# Editing a helical minibinder against TsaE

The target was TsaE, a tRNA threonylcarbamoyladenosine biosynthesis protein from Gammaproteobacteria: MQIEDLIDTHATEALGGALIDAIGTAPAVVWLLGELGSGKTTLVRGALRALGFREAVKSPTYTLVEPYSLPHRSLYHFDLYRLGAGEELEYLGIRDYLSEPEALLFIEWPEQGEGWTPAADLQLELHYHGRGRRARLTPCSPRGEQIVARL

The starting design was a 71-residue minibinder: NKKEKKRKKIIKIFERWIPRFYEFLEDVKKRAKDSNRSEEEIENDRKRDKRYLQQFLKIFKNMARYLKKLQ

Predicted complex (target, then binder):
Amino acid sequence: MQIEDLIDTHATEALGGALIDAIGTAPAVVWLLGELGSGKTTLVRGALRALGFREAVKSPTYTLVEPYSLPHRSLYHFDLYRLGAGEELEYLGIRDYLSEPEALLFIEWPEQGEGWTPAADLQLELHYHGRGRRARLTPCSPRGEQIVARL
Amino acid sequence: NKKEKKRKKIIKIFERWIPRFYEFLEDVKKRAKDSNRSEEEIENDRKRDKRYLQQFLKIFKNMARYLKKLQ
């Protein structure tokens, strides 16, 4: 487990970029926990910037998933806040995403999937902390241990 | 039976996703009427809306494929 203090939105984005570097080229599943406004989507924006994406990044409100096919890998940004039933993940084709050798999944509100959400390699919990935020990174698999060790 | 139970679950999911698709379409129409958007904002919205539409089509196609398996 690792704790990072994030003084502003730039720091949150930088943590997203650092995660990309630590993850490397192998696949990973990252769970993003925290209240609305805690910085989950900001962190995903930072990760996408590190992969070369420069456009606006918003949580995928309508489709629950937004795929990003980038020059160096694919990133799938999930927001399960409006998930009706865990079974929806099956019909969204989540097995196809998980089967890709370079797939990187960032999942907001993973608890909404109740037993259907892919198991995390790394859990990242964002909290309000003073005028900024605090991130708690918890490895959830040997893969997650490797990622945290590289941060 | 198990086949019929699975079919009913898929139909229930269709029923949830159709209103969500209409919400998206109404949002697209609302933004199309917003005269305050810059040309860059319009183009970025167009690209993102295209990705959403493609994802909706994939989701509906997948659900239809699963329903065919249960006929």
């Amino acid at each position: 487990m690792q704790i990072e203090d994030l003084i502003d939105t730039h720091a949150t984005e930088a943590l997203g970029g650092a995660l990309i570097d630590a993850i490397g080229t192998a696949p990973a599943v990252v769970w993003l926990l925290g209240e609305l406004g805690s910085g989950k989507t900001t962190l995903v924006r930072g990760a996408l910037r590190a992969l070369g994406f420069r456009e606006a990044v918003k949580s995928p409100t309508y489709t629950l998933v937004e795929p990003y096919s980038l020059p160096h890998r694919s990133l799938y940004h999930f927001d399960l806040y409006r998930l009706g039933a865990g079974e929806e993940l099956e019909y969204l084709g989540i097995r196809d995403y998980l089967s890709e050798p370079e797939a990187l999944l960032f999942i907001e509100w993973p608890e909404q999937g109740e037993g259907w959400t892919p198991a995390a390699d790394l859990q990242l919990e964002l909290h309000y902390h003073g005028r900024g935020r605090r991130a708690r990174l918890t490895p959830c698999s040997p893969r997650g241990e490797q990622i945290v060790a590289r941060l | 039976n198990k086949k019929e139970k699975k079919r009913k679950k898929i139909i229930k999911i269709f029923e949830r996703w159709i209103p969500r698709f209409y919400e998206f379409l109404e949002d697209v129409k609302k933004r199309a009427k917003d005269s305050n958007r810059s040309e860059e904002e319009i183009e970025n919205d167009r690209k993102r809306d295209k990705r959403y539409l493609q994802q909706f089509l994939k989701i509906f196609k997948n659900m239809a494929r699963y329903l065919k398996k249960l006929q």

The site combined a loop carrying the target's Y62, T63 and L64 with a helical stretch containing E87, E88, Y91 and L92. Binder helix 1 ran from the target's E87 past E88 to R82 and Y62. Helix 2 reached from the target's K58 and the strand residue E66, across T63, to Y91.

All structures and outcomes here came from computational prediction of the complex, and none was measured. Each round edited the incumbent, the best design up to that point.

## Round 1: W17F

The edit W17F, in helix 1, was expected to give a weaker binder. Tryptophan had rested against the target's T63, L64 and L92 while donating a hydrogen bond to E88. Phenylalanine kept only the L92 contact. Being smaller and lacking a ring NH, it probably suited neither the breadth of this patch nor the acid at its edge. The starting design remained the incumbent.

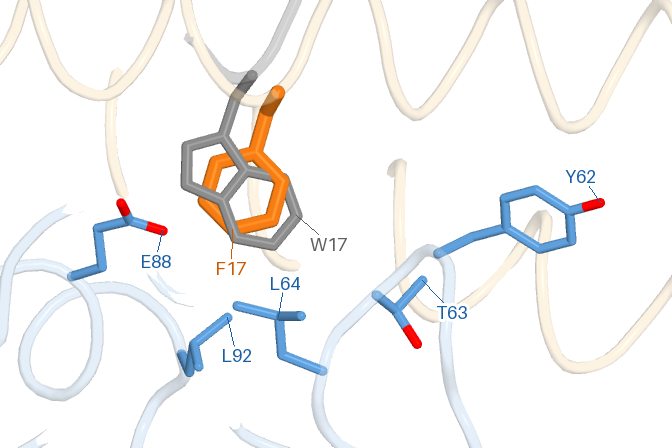
W17F beside the target's Y62, T63, L64, E88 and L92, with the old side chain gray, the new one orange and target residues blue. In every panel, a dashed line is a polar contact in that particular model; a bond that most other predictions lack is treated as absent in the text.

## Round 2: F24H and K58R

With F24H in helix 1 and K58R in helix 2, the design was expected to bind more weakly. Histidine still met the target's Y62, though with a more polar ring, and the binder's D27 lost its hydrogen bond to that tyrosine. The binder's K58 had hydrogen-bonded to the target's Y97, whereas arginine only grazed P67 and Y97. Either edit could have been responsible, and neither was kept.

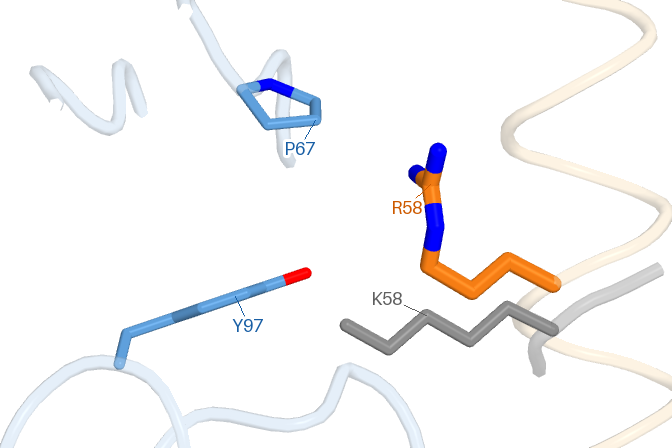
K58R near the target's P67 and Y97.

## Round 3: R20H

R20H, in helix 1, was also expected to weaken binding. Arginine had formed a salt bridge with the target's E88 and a hydrogen bond to the backbone of R82, despite lying close to that residue's positive charge. Histidine touched and hydrogen-bonded to R82 but gave up the salt bridge. A long, charged side chain apparently served this spot better, so arginine stayed.

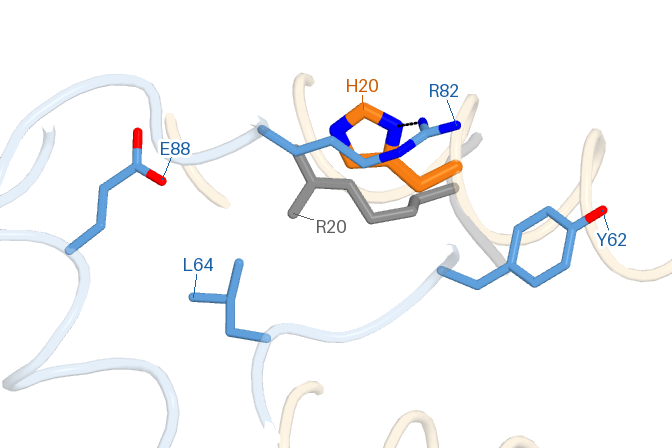
R20H among the target's Y62, L64, R82 and E88.

## Round 4: R16F

Placing an aromatic ring in helix 1 through R16F produced what was expected to be a weaker binder. Arginine had lain against the target's G84 and paired with E88. Phenylalanine spread over L64, L83, G84 and E88, but could form no salt bridge, and the binder's W17 and R20 lost their polar links to E88 too. The wider contact seemingly did not repay leaving a carboxylate without partners. The edit was dropped.

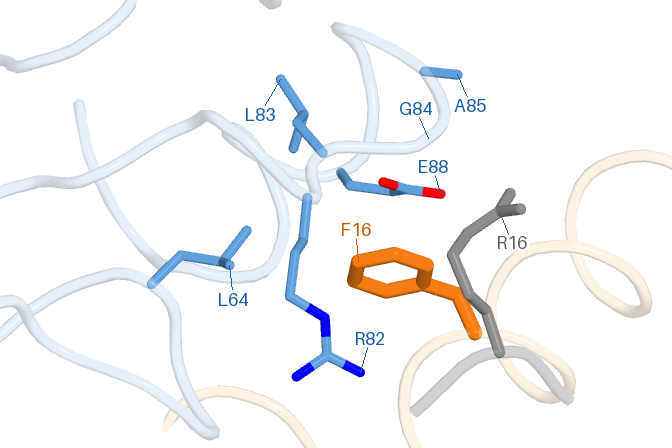
R16F with the target's L64, R82, L83, G84, A85 and E88.

## Round 5: I10V and F56L

The pair I10V and F56L was expected to be a much weaker binder than the incumbent. In helix 1, both isoleucine and valine at position 10 merely brushed the target's Y91. In helix 2, F56 had covered the target's Y62 and T63, while leucine retained only T63. The hydrogen bond from the binder's D27 to Y62 also vanished. These changes pointed toward F56L, although the round did not separate the edits. Both were discarded.

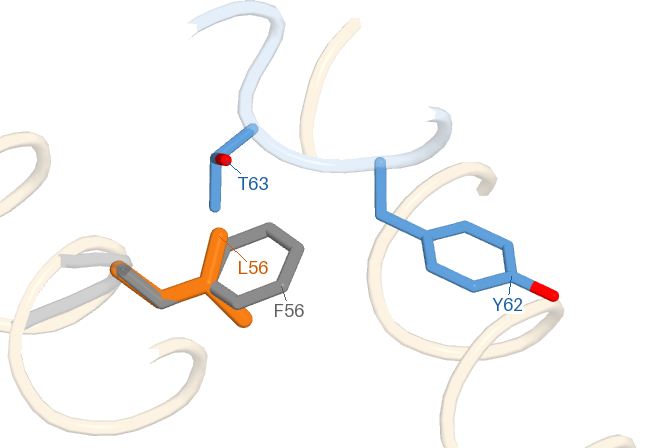
F56L facing the target's Y62 and T63.

## Round 6: K6R

K6R, early in helix 1, left predicted binding essentially unchanged. Lysine had made no consistent contact, and arginine reached the target's E87 to form a salt bridge. The binder's K9 already paired with that glutamate, and a further ion pair at the edge of the interface may have had little to add. The incumbent stood.

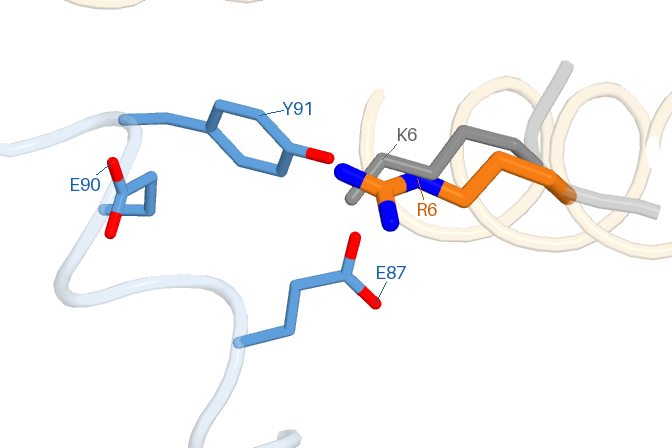
K6R near the target's E87, E90 and Y91.

## Round 7: F24L and Y52L

Together, F24L and Y52L were expected to make a stronger binder. Leucine at position 24 of helix 1 preserved the contact with the target's Y62. In helix 2, Y52 had touched the target's Y62 and T63 and hydrogen-bonded to the backbone of T61. Leucine surrendered that bond and settled against T63 and E66, while the binder's R48 gained closer contact with E66.

Smaller hydrophobic side chains may have let the helices fit around the loop more comfortably, but the gain could not be assigned to either edit alone. This design became the incumbent.

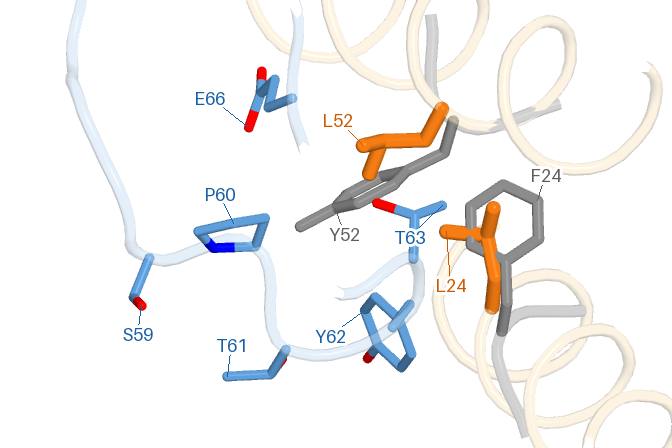
Y52L and F24L around the target's S59, P60, T61, Y62, T63 and E66.

## Round 8: E23A and L52R

Weaker binding was expected after E23A and L52R. Alanine in helix 1 still touched the target's Y62 but could not maintain the salt bridge from E23 to the target's R82. Arginine in helix 2 lay against Y62, abandoning the leucine's contacts with T63 and E66. The binder's R48 also lost E66 and sat near the like charge of the target's K58. Both edits offered plausible causes, and neither was carried forward.

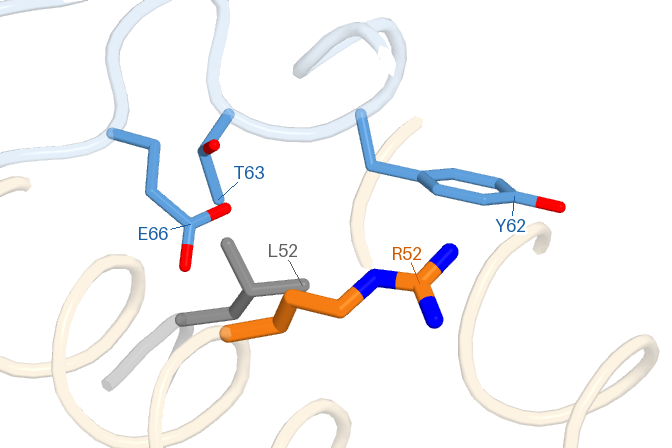
L52R beside the target's Y62, T63 and E66.

## Round 9: R48V

R48V, in helix 2, was expected to be a weaker binder. Arginine had extended along the target's K58 and E66, forming a salt bridge with the latter. The short valine touched A56 instead. Nearby charges rearranged: the binder's D45 paired with the target's K58, and its R51 paired with E55 as K47 let go. The new pairs apparently could not replace the arginine's reach and charge, so R48 was retained.

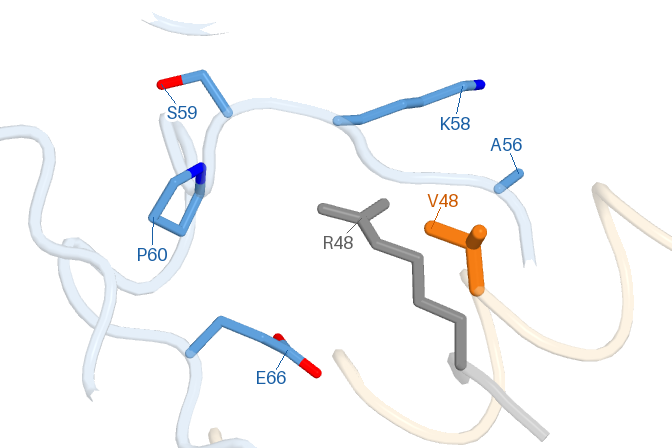
R48V with the target's A56, K58, S59, P60 and E66.

## Round 10: K47E

The charge reversal K47E, in helix 2, lowered the expected binding strength. Lysine had formed a salt bridge with the target's loop residue E55, whereas glutamate found no lasting partner. With no other contacts changing, the lost attraction was the simplest explanation. The incumbent kept its lysine.

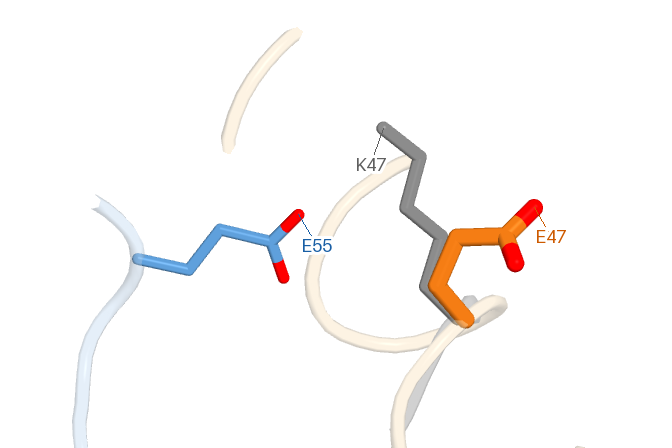
K47E near the target's E55.

## Round 11: R16I and N62Q

A far weaker binder was expected from R16I and N62Q. Isoleucine in helix 1 lost the arginine's contact with the target's G84 and its salt bridge to E88, echoing the loss of that bridge in round 4. In helix 2, N62 had rested on the target's Y91 and hydrogen-bonded to its backbone. The longer glutamine only skimmed Y91, L92 and G93, suggesting that the bond depended on side-chain length. Each helix thus lost a polar link, with their shares of the decline unresolved. Both edits were rejected.

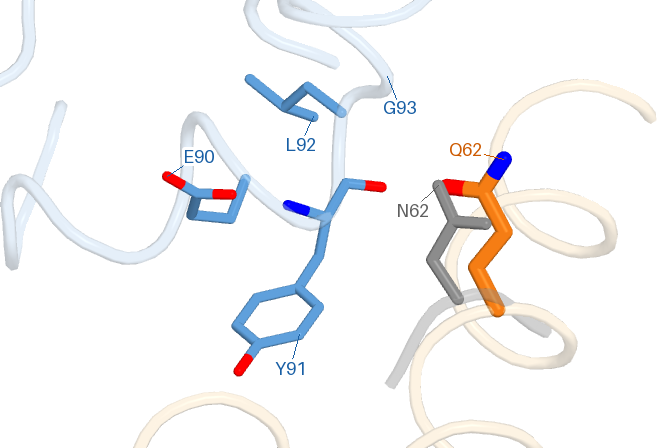
N62Q alongside the target's E90, Y91, L92 and G93.

## Round 12: R51I and N62V

R51I and N62V, both in helix 2, gave a design expected to bind less strongly. Isoleucine exchanged a salt bridge with the target's E66 for contact with P67. Valine could not reproduce the asparagine's hydrogen bond to the Y91 backbone and scarcely reached that residue. Farther away, the binder's W17 slipped off T63. Hydrophobic replacements seemed a poor trade here, though neither was tested alone. The incumbent was unchanged.

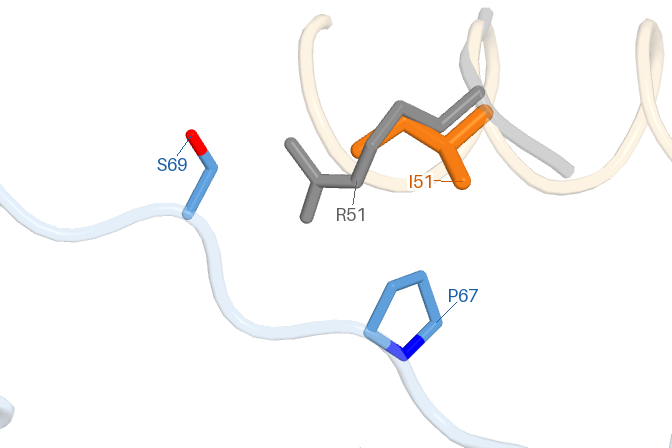
R51I near the target's P67 and S69, with the old binder laid onto the new pose.

## Round 13: F56E

F56E, in helix 2, was expected to weaken binding sharply. Like leucine in round 5, glutamate kept the target's T63 but lost Y62. It also put a charge where a hydrophobic ring had been. Since the uncharged leucine had accompanied a large decline too, the shared explanation was probably the missing aromatic surface across Y62 and T63. Phenylalanine stayed.

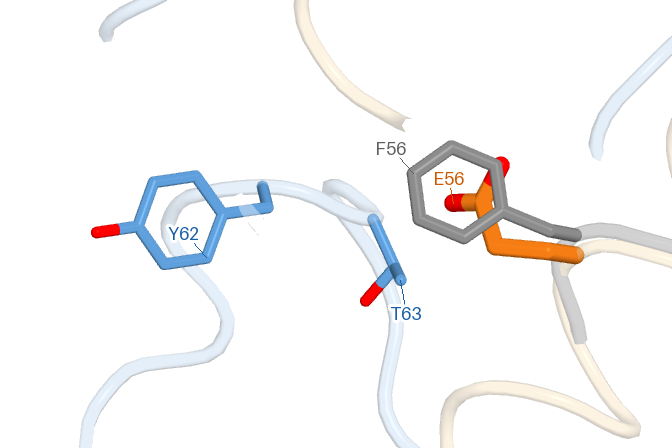
F56E facing the target's Y62 and T63.

## Round 14: Q55V

Q55V, also in helix 2, was expected to yield a stronger binder. Glutamine had touched the target's T63 and V65 and hydrogen-bonded to Y97. Valine nestled against T63 and P67, while the binder's K58 switched from a hydrogen bond with Y97 to a salt bridge with D96. A compact nonpolar group probably suited the threonine methyl and proline ring, and the new ion pair may have helped. This design took over as the incumbent.

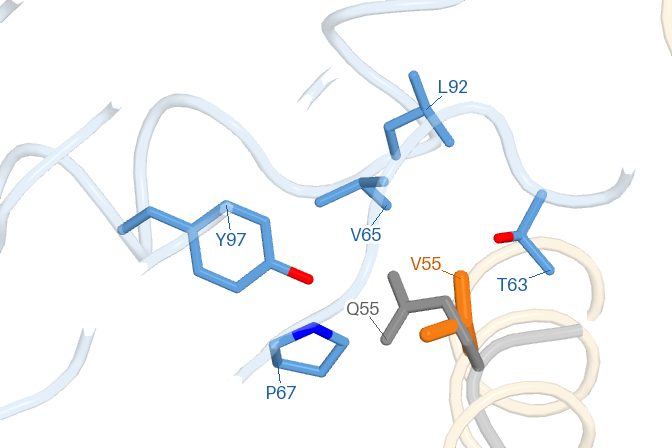
Q55V among the target's T63, V65, P67, L92 and Y97.

## Round 15: K47R and Y66K

The helix 2 edits K47R and Y66K made no appreciable difference to expected binding. Arginine preserved the salt bridge with the target's E55, consistent with a preference for positive charge at position 47. Lysine at 66 still lay against the target's Y91 but lost the tyrosine's contact and hydrogen bond with E90. That bond may have mattered little, unless the edits offset each other. Neither was adopted.

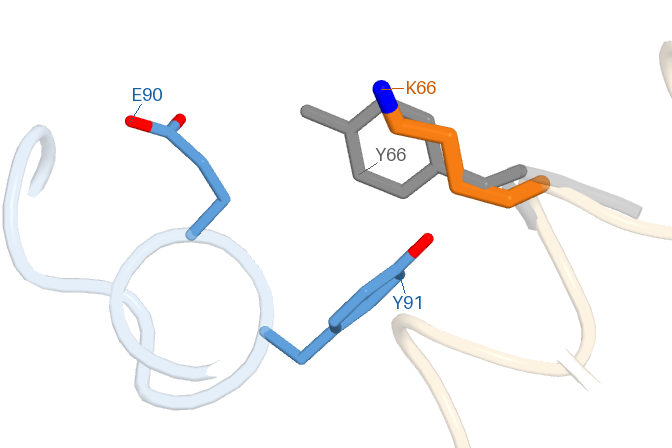
Y66K beside the target's E90 and Y91.

## Round 16: I10V and N44E

With I10V and N44E, the design was expected to bind about as well as the incumbent. Valine in helix 1 again just brushed the target's Y91. Glutamate in helix 2 kept the asparagine's contact with the target's E55 but brought like charges together. The contacts did not explain why this carried no evident cost. Tolerance of I10V here added to the suspicion that F56L had driven the decline in round 5. The incumbent was retained.

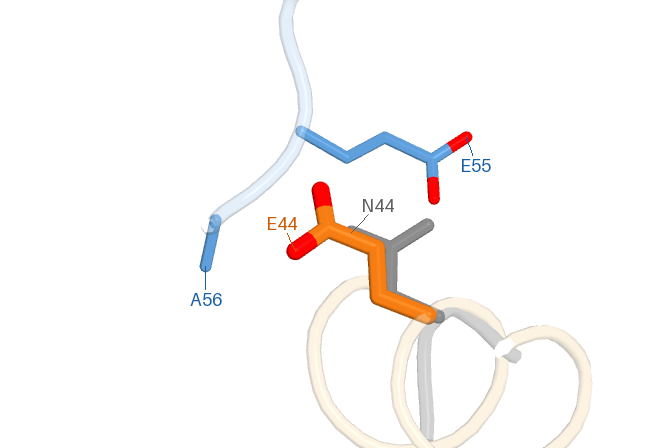
N44E near the target's E55 and A56.

## The best design

The best design came from round 14 and carried F24L, Y52L and Q55V: NKKEKKRKKIIKIFERWIPRFYELLEDVKKRAKDSNRSEEEIENDRKRDKRLLQVFLKIFKNMARYLKKLQ

It was expected to be a much stronger binder than the starting design, and its interface was predicted with confidence.

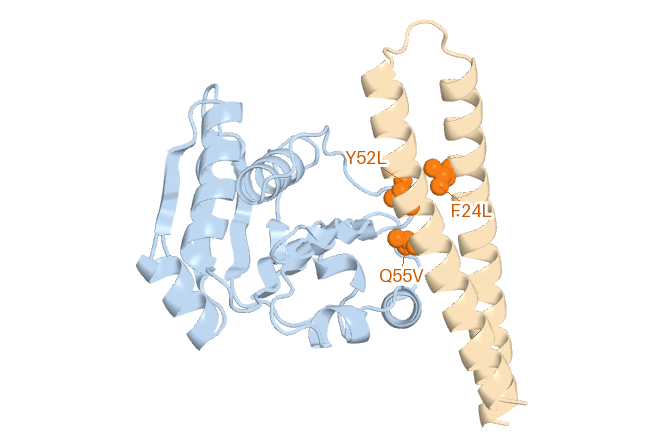
The whole final complex, with the target pale blue, the binder pale orange and side chains that differ from the start shown as orange spheres.

## What the target wanted from a binder

The predictions favored a hydrophobic center fitted to the target's Y62, T63, L64, P67 and L92. Large aromatics suited binder positions 17 and 56, with W17 also bonding to E88. Smaller nonpolar residues suited other positions: valine at 55, and leucines at 24 and 52, which succeeded as a pair. The binder's I13, I59 and M63 covered the target's Y91, although they were never varied.

Around that center, the predictions favored long, positive side chains facing acids: the binder's R16 and R20 at E88, R48 at E66, and lysine or arginine at 47 toward E55. Edits made in pairs gave more tentative support for the binder's E23 opposite R82, R51 opposite E66, and N62 at the Y91 backbone.

The changes to avoid were removing those charges, reversing the one at 47, and replacing W17 or F56 with smaller groups. Extra contact alone was a poor guide, since neither a peripheral salt bridge at position 6 nor a broader hydrophobic patch at 16 improved predicted binding.